The starting design is a 63-residue minibinder that lays a four-stranded sheet across the helices of its target, a bacterial STAS domain-containing protein.

Target: MTLSIVKRDQWLHFTGVLNRDTLMLYSPFTLLNDASGEIRFNLAELTAIDTAGLAWLLQQLAQAKQRGVVIALCNVPKQLLSLADVTAVRPLLPISD

Starting design: MKKPKYFKAKLTIEKLKNNEKKLKILFKYYDEDGKLFSEDTVSLTYESSKEVSLVVDFDFKKN

This is the structural model for those sequences.
Amino acid sequence: MTLSIVKRDQWLHFTGVLNRDTLMLYSPFTLLNDASGEIRFNLAELTAIDTAGLAWLLQQLAQAKQRGVVIALCNVPKQLLSLADVTAVRPLLPISD
Amino acid sequence: MKKPKYFKAKLTIEKLKNNEKKLKILFKYYDEDGKLFSEDTVSLTYESSKEVSLVVDFDFKKN
Repeated sequence: MTLSIVKRDQWLHFTGVLNRDTLMLYSPFTLLNDASGEIRFNLAELTAIDTAGLAWLLQQLAQAKQRGVVIALCNVPKQLLSLADVTAVRPLLPISD
Repeated sequence: MKKPKYFKAKLTIEKLKNNEKKLKILFKYYDEDGKLFSEDTVSLTYESSKEVSLVVDFDFKKN
């Protein structure tokens, strides 16, 4: 399984699996280094996510907040919502649409 | 930051006053010799009426 994250304009497009095994492909994560304004995460092509993937997303949200970058999560998969519910962090997710 | 051989994260949720909760995530990054060379801590407070308090550890490795 693999993970692809591509930045185009003010979007990050996620494809594949976001979990403890694939996150090493994007460590260190550099695609938000020059970001400003509002960045939208398109999660429509995520096929799986685990708790490690959720923790990583929360890290990106917190780091962006420190820099004044606003993140919106679009097309949030059901699996991510379930993980966020059971860990009680759903209110931290900036879900759009 | 240089590319880590692996990293570990610890996610902690603790209950504060009322329905306020604190999420804390500590990331630790390790090199080829197993030496810690970088840390990142993020902390967020939020409201949730869900009765949960948890500590979760996980590892990130290149396969």

All structures and outcomes here are computed, and none comes from an assay.

In the middle of the sheet, binder I25, F27 and F58 cover target A52, A55, L58 and Q59. On one flank, binder L44 and Y46 meet a nonpolar patch around target L92. On the other, the binder's N-terminal loop runs along target M24, S27 and P28. Each step mutates the baseline, the best design so far. Residues belong to the binder unless marked as the target's.

## Step 1: Position 42

Q: V42 rests against target Q59 and A62. What happens to binding in the V42D variant?

A: It is predicted to go up. D42 keeps the contact with target A62 and hydrogen-bonds to target Q63. A polar side chain probably suits this glutamine-rich edge better than valine does. V42D enters the baseline.

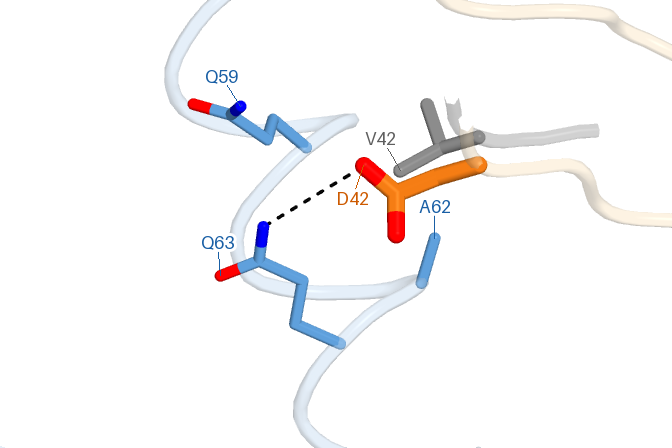
V42D beside target Q59, A62 and Q63, with the old side chain gray, the new one orange and target residues blue. Here and below, any dashes link polar atoms that lie close in one sampled model; the description keeps to bonds found in a majority of the models.

## Step 2: Four scattered positions

Q: I13 touches target A88, L44 target A62 and L92, and K62 target M24, while E47 grazes target P91. If we introduce I13M+L44K+E47P+K62R, should we expect improvement?

A: No, expect a steep decline, so the baseline stays. The variant cannot be placed reliably on the target. Lysine may bring charge into a nonpolar contact, and proline may disrupt its strand, but neither is tested alone.

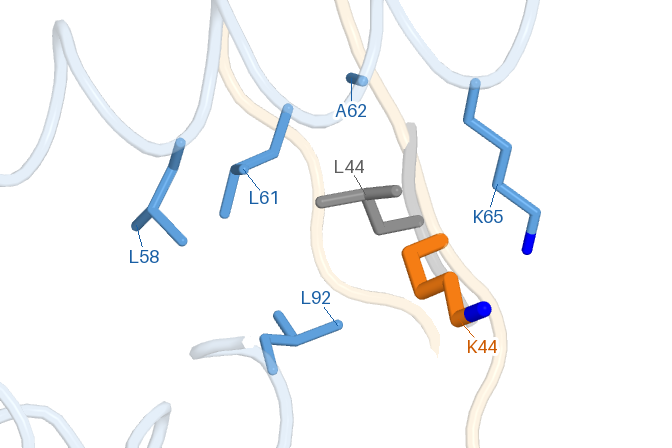
L44K, overlaid on the baseline's pose, near target L58, L61, A62, K65 and L92.

## Step 3: The N-terminal loop and strand 2

Q: K3 hydrogen-bonds to the backbone of target M24, and P4 touches target S27. F27 covers target A55, W56 and Q59, and Y29 hydrogen-bonds to that glutamine. Say we engineer K3M+P4H+F27L+Y29L: gain, loss, or no real change?

A: A predicted loss, and the variant is dropped. L27 reaches the same partners, but both hydrogen bonds vanish and H4 finds no stable contact. A looser loop may contribute.

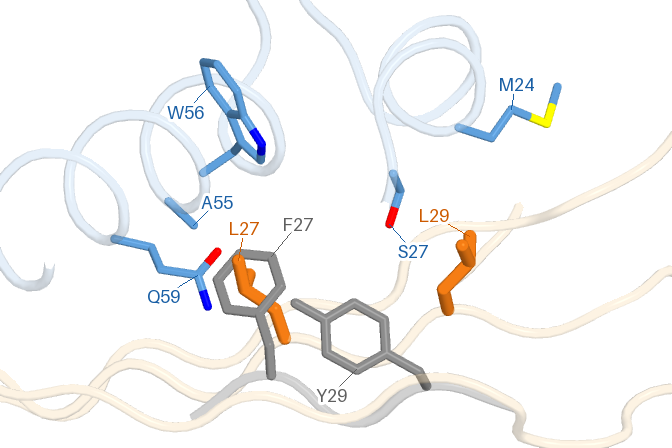
F27L+Y29L with target M24, S27, A55, W56 and Q59.

## Step 4: Three phenylalanines and an aspartate

Q: F7 meets target M24, and F27 target A55, W56 and Q59. F60 lies against target A52 and R20, and D59 brushes that arginine. Is F7L+F27Y+D59L+F60D an upgrade or a downgrade?

A: A large predicted downgrade, so nothing carries forward. No trustworthy bound arrangement emerges, and contacts cannot tell us which mutation is responsible.

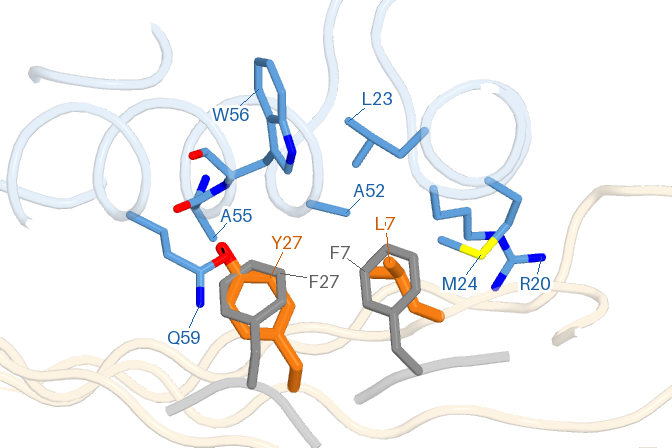
F7L+F27Y among target R20, L23, M24, A52, A55, W56 and Q59.

## Step 5: Position 46

Q: Y46 hydrogen-bonds to the backbone of target A88 and leans on target P91 and L92. With Y46F, is binding tightened or loosened?

A: Seemingly neither, by prediction, and the baseline keeps tyrosine. F46 preserves the packing without the hydrogen bond, suggesting that the hydroxyl adds little.

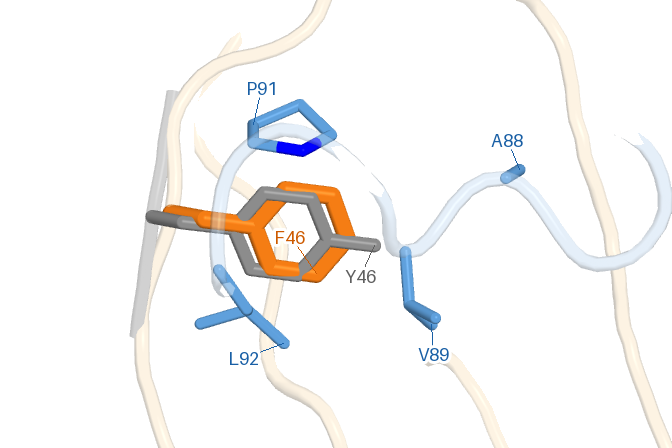
Y46F against target A88, V89, P91 and L92.

## Step 6: Two aromatics on strand 2

Q: F27 spans target A55, W56 and Q59, and Y29 hydrogen-bonds to the last of these. Would F27I+Y29Q hurt how the binder sticks?

A: Yes, it is predicted to hurt badly, and is set aside. I27 retains only target Q59, Q29 just skims target S27, and D42 loses its bond to target Q63. Isoleucine probably cannot cover the helix as a broad ring does, though the two mutations' effects cannot be separated.

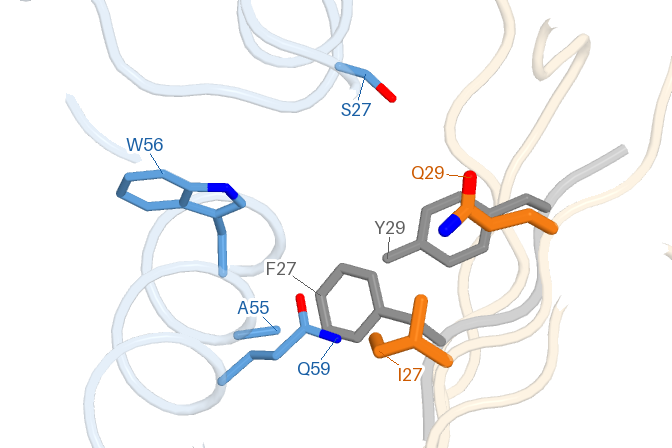
F27I+Y29Q facing target S27, A55, W56 and Q59.

## Step 7: Position 40

Q: D40 also hydrogen-bonds to target Q59. What happens to binding with D40N?

A: It is expected to stay put, and D40 remains. N40 hardly reaches the glutamine. The original bond may be worth little because water can satisfy the same groups.

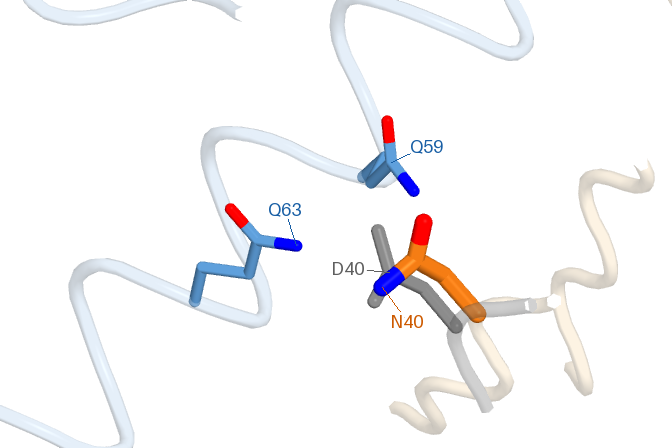
D40N near target Q59 and Q63.

## Step 8: Positions 46 and 53

Q: Y46 still engages target A88, P91 and L92, while S53 has no regular partner. If we introduce Y46F+S53N, should the binder improve?

A: No, expect no meaningful change, so the baseline stands. F46 holds target P91 and L92, and N53 stays unengaged. K50 loses its bond to the backbone of target D85, apparently at little cost.

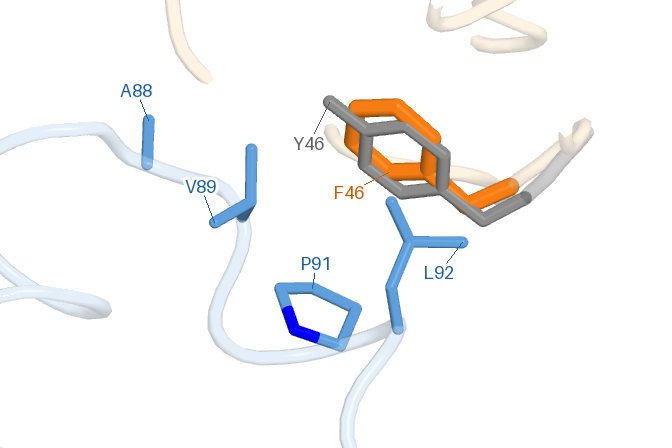
Y46F beside target A88, V89, P91 and L92.

## Step 9: Positions 42 and 60

Q: D42 touches target A62 and hydrogen-bonds to target Q63, while F60 rests on target R20 and A52. Say we build D42N+F60S: gain, loss, or no real change?

A: A predicted gain, and both join the baseline. N42 keeps target A62 but loses the hydrogen bond, and S60 only grazes target R20 and M24. These thinner contacts do not explain the gain. Position 42 remains polar, which may matter more than any particular bond.

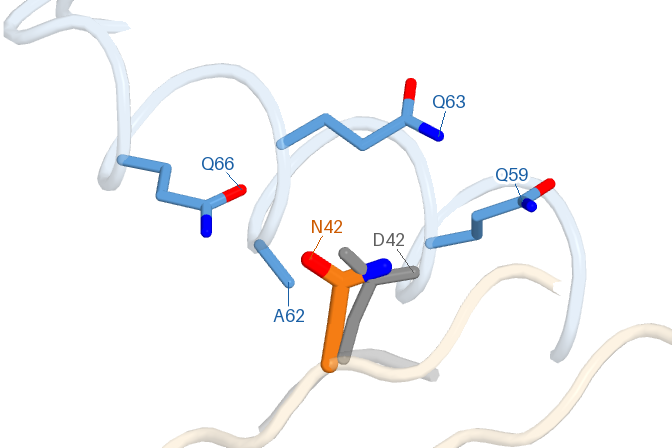
D42N with target Q59, A62, Q63 and Q66.

## Step 10: The tyrosine on strand 3

Q: In this baseline, Y46 retains its bond to target A88 and its contacts with target P91 and L92. Is Y46F now an upgrade or a downgrade?

A: Neither; the prediction is a sideways move, and it is not adopted. F46 again sits on target P91 and L92, so the ring seems sufficient.

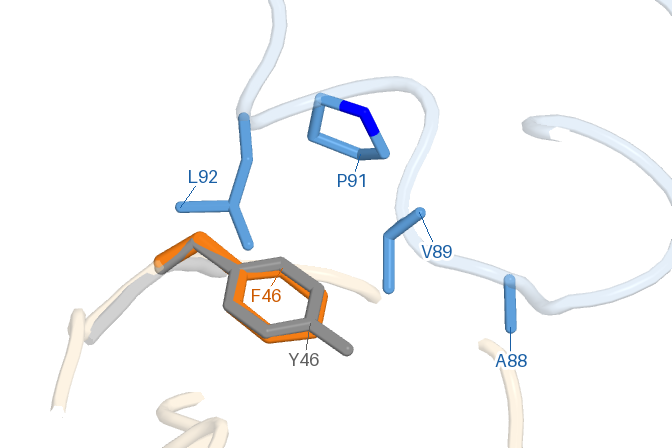
Y46F next to target A88, V89, P91 and L92.

## Step 11: Across the sheet

Q: Binder L23 contacts target L58, V89 and L92, and Y46 engages target A88, P91 and L92. E47 skims target P91, and the backbone of D59 hydrogen-bonds to target R20. With L23A+Y46F+E47K+D59S, is binding tightened or loosened?

A: Tightened, as modelled, and all four enter the baseline. A23, K47 and S59 make only glancing contacts, but F46 now nestles against target A88, V89, P91 and L92. I13 picks up target V89, while Y29 loses its bond to target Q59. The smaller alanine may let the sheet settle differently. Y46F alone is neutral, so the gain appears to need at least one of its companions.

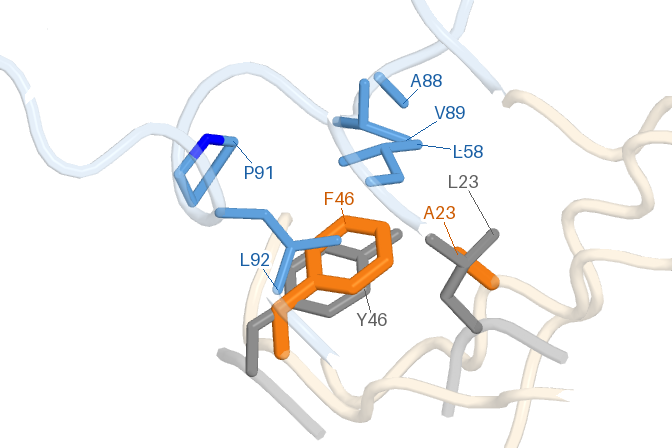
L23A+Y46F around target L58, A88, V89, P91 and L92.

## Step 12: Position 4

Q: P4 lies against target M24 and S27. Would P4I hurt binding?

A: Yes, it is predicted to hurt, so proline stays. I4 keeps both partners and adds target P28, but K3 loses its hydrogen bonds to the backbone of target M24 and S27. Proline's rigidity probably positions the loop for those bonds.

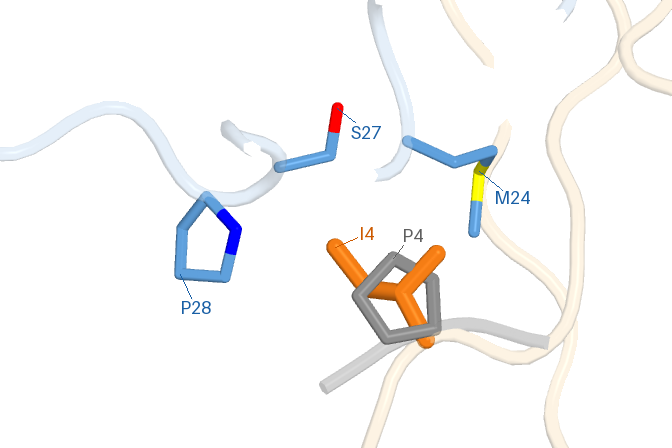
P4I alongside target M24, S27 and P28.

## Step 13: Position 25

Q: I25 sits on target A55 and L58. What happens to binding in the I25V variant?

A: Predicted binding holds level, and I25 is retained. V25 reaches both partners, suggesting that either branched, nonpolar side chain fits.

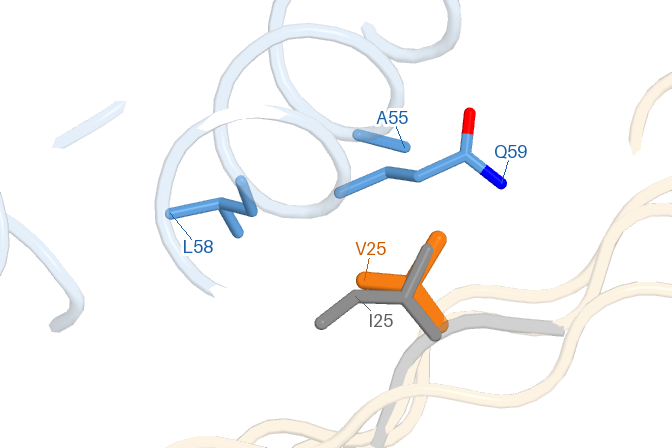
I25V facing target A55, L58 and Q59.

## Step 14: The loop and two strand positions

Q: K3 bonds to the backbone of target M24 and S27, and P4 touches both. Y29 brushes target S27 and Q59, and S59 target R20. Should we expect K3R+P4V+Y29S+S59Q to improve the binder?

A: No, expect a decline; the baseline is unchanged. V4 keeps its partners, and positions 29 and 59 remain marginal. However, R3 makes no lasting contact and M1 leaves target P28. Loss of the loop's anchoring is again a plausible cause.

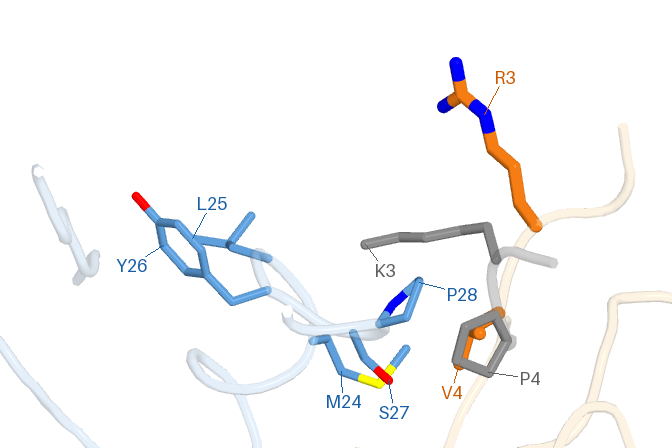
K3R+P4V along target M24 through P28.

## Step 15: Positions 41 and 56

Q: T41 has no consistent partner, and V56 touches target T51. Say we make T41K+V56I: gain, loss, or no real change?

A: No real change is predicted, and neither is kept. K41 stays unengaged and I56 still meets target T51, so the target probably sees much the same surface.

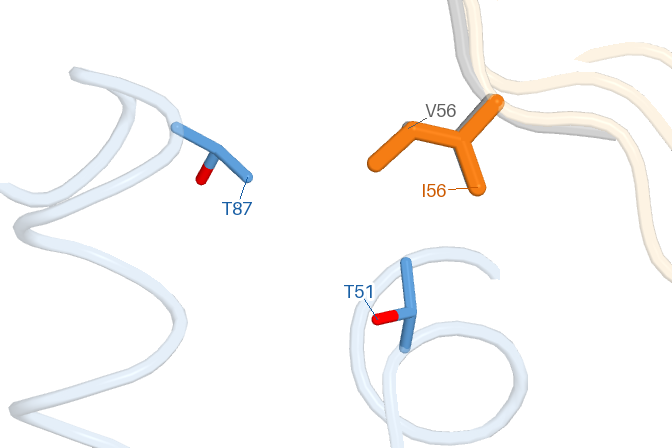
V56I near target T51 and T87.

## Step 16: Two loop lysines

Q: K2 lightly touches target P28, and K61 target D21. Is K2E+K61L an upgrade or a downgrade?

A: A predicted downgrade, so both lysines stay. E2 still grazes target P28, and L61 has no stable partner. Such faint contacts explain little, though lost attraction to the acidic target D21 could contribute.

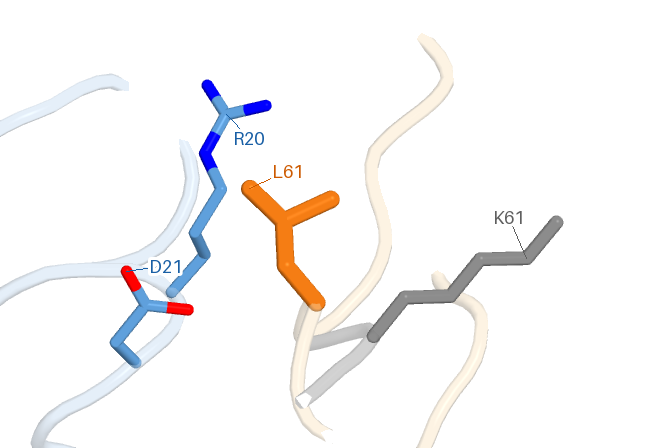
K61L near target R20 and D21.

## What this target wants

The best design comes from step 11. It carries L23A+V42N+Y46F+E47K+D59S+F60S relative to the start and is predicted to bind far better.

Final design: MKKPKYFKAKLTIEKLKNNEKKAKILFKYYDEDGKLFSEDTNSLTFKSSKEVSLVVDFSSKKN

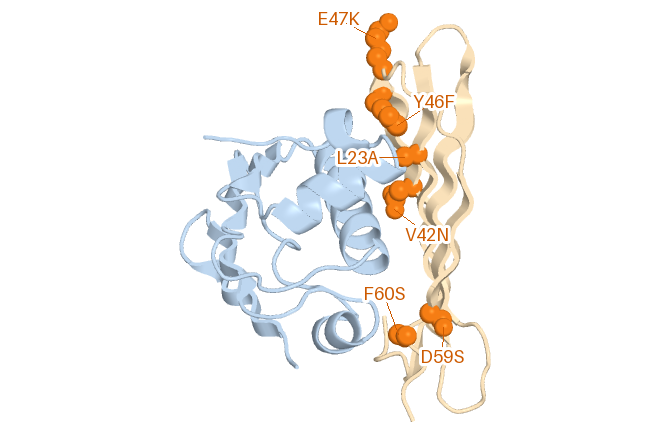
The final complex, with the target pale blue, the binder pale orange and side chains that differ from the start as orange spheres.

The predictions favor a largely nonpolar sheet face. I25, F27 and F58 cover the helix around target A55, with valine also tolerated at 25. L44 and an aromatic ring at 46 cover the patch around target L92, and that ring needs no hydroxyl. Beside the target's glutamines, position 42 fares better polar. Small residues at 23 and 60 appear in favored combinations, though neither is tested alone.

In the N-terminal loop, the predictions favor K3 bonding to the target's backbone with P4 beside it, since every variant replacing that proline fares worse. On the less direct evidence of combined mutations, they also argue against replacing F27, putting charge at 44 or proline in strand 3, and removing the lysines at 2 and 61.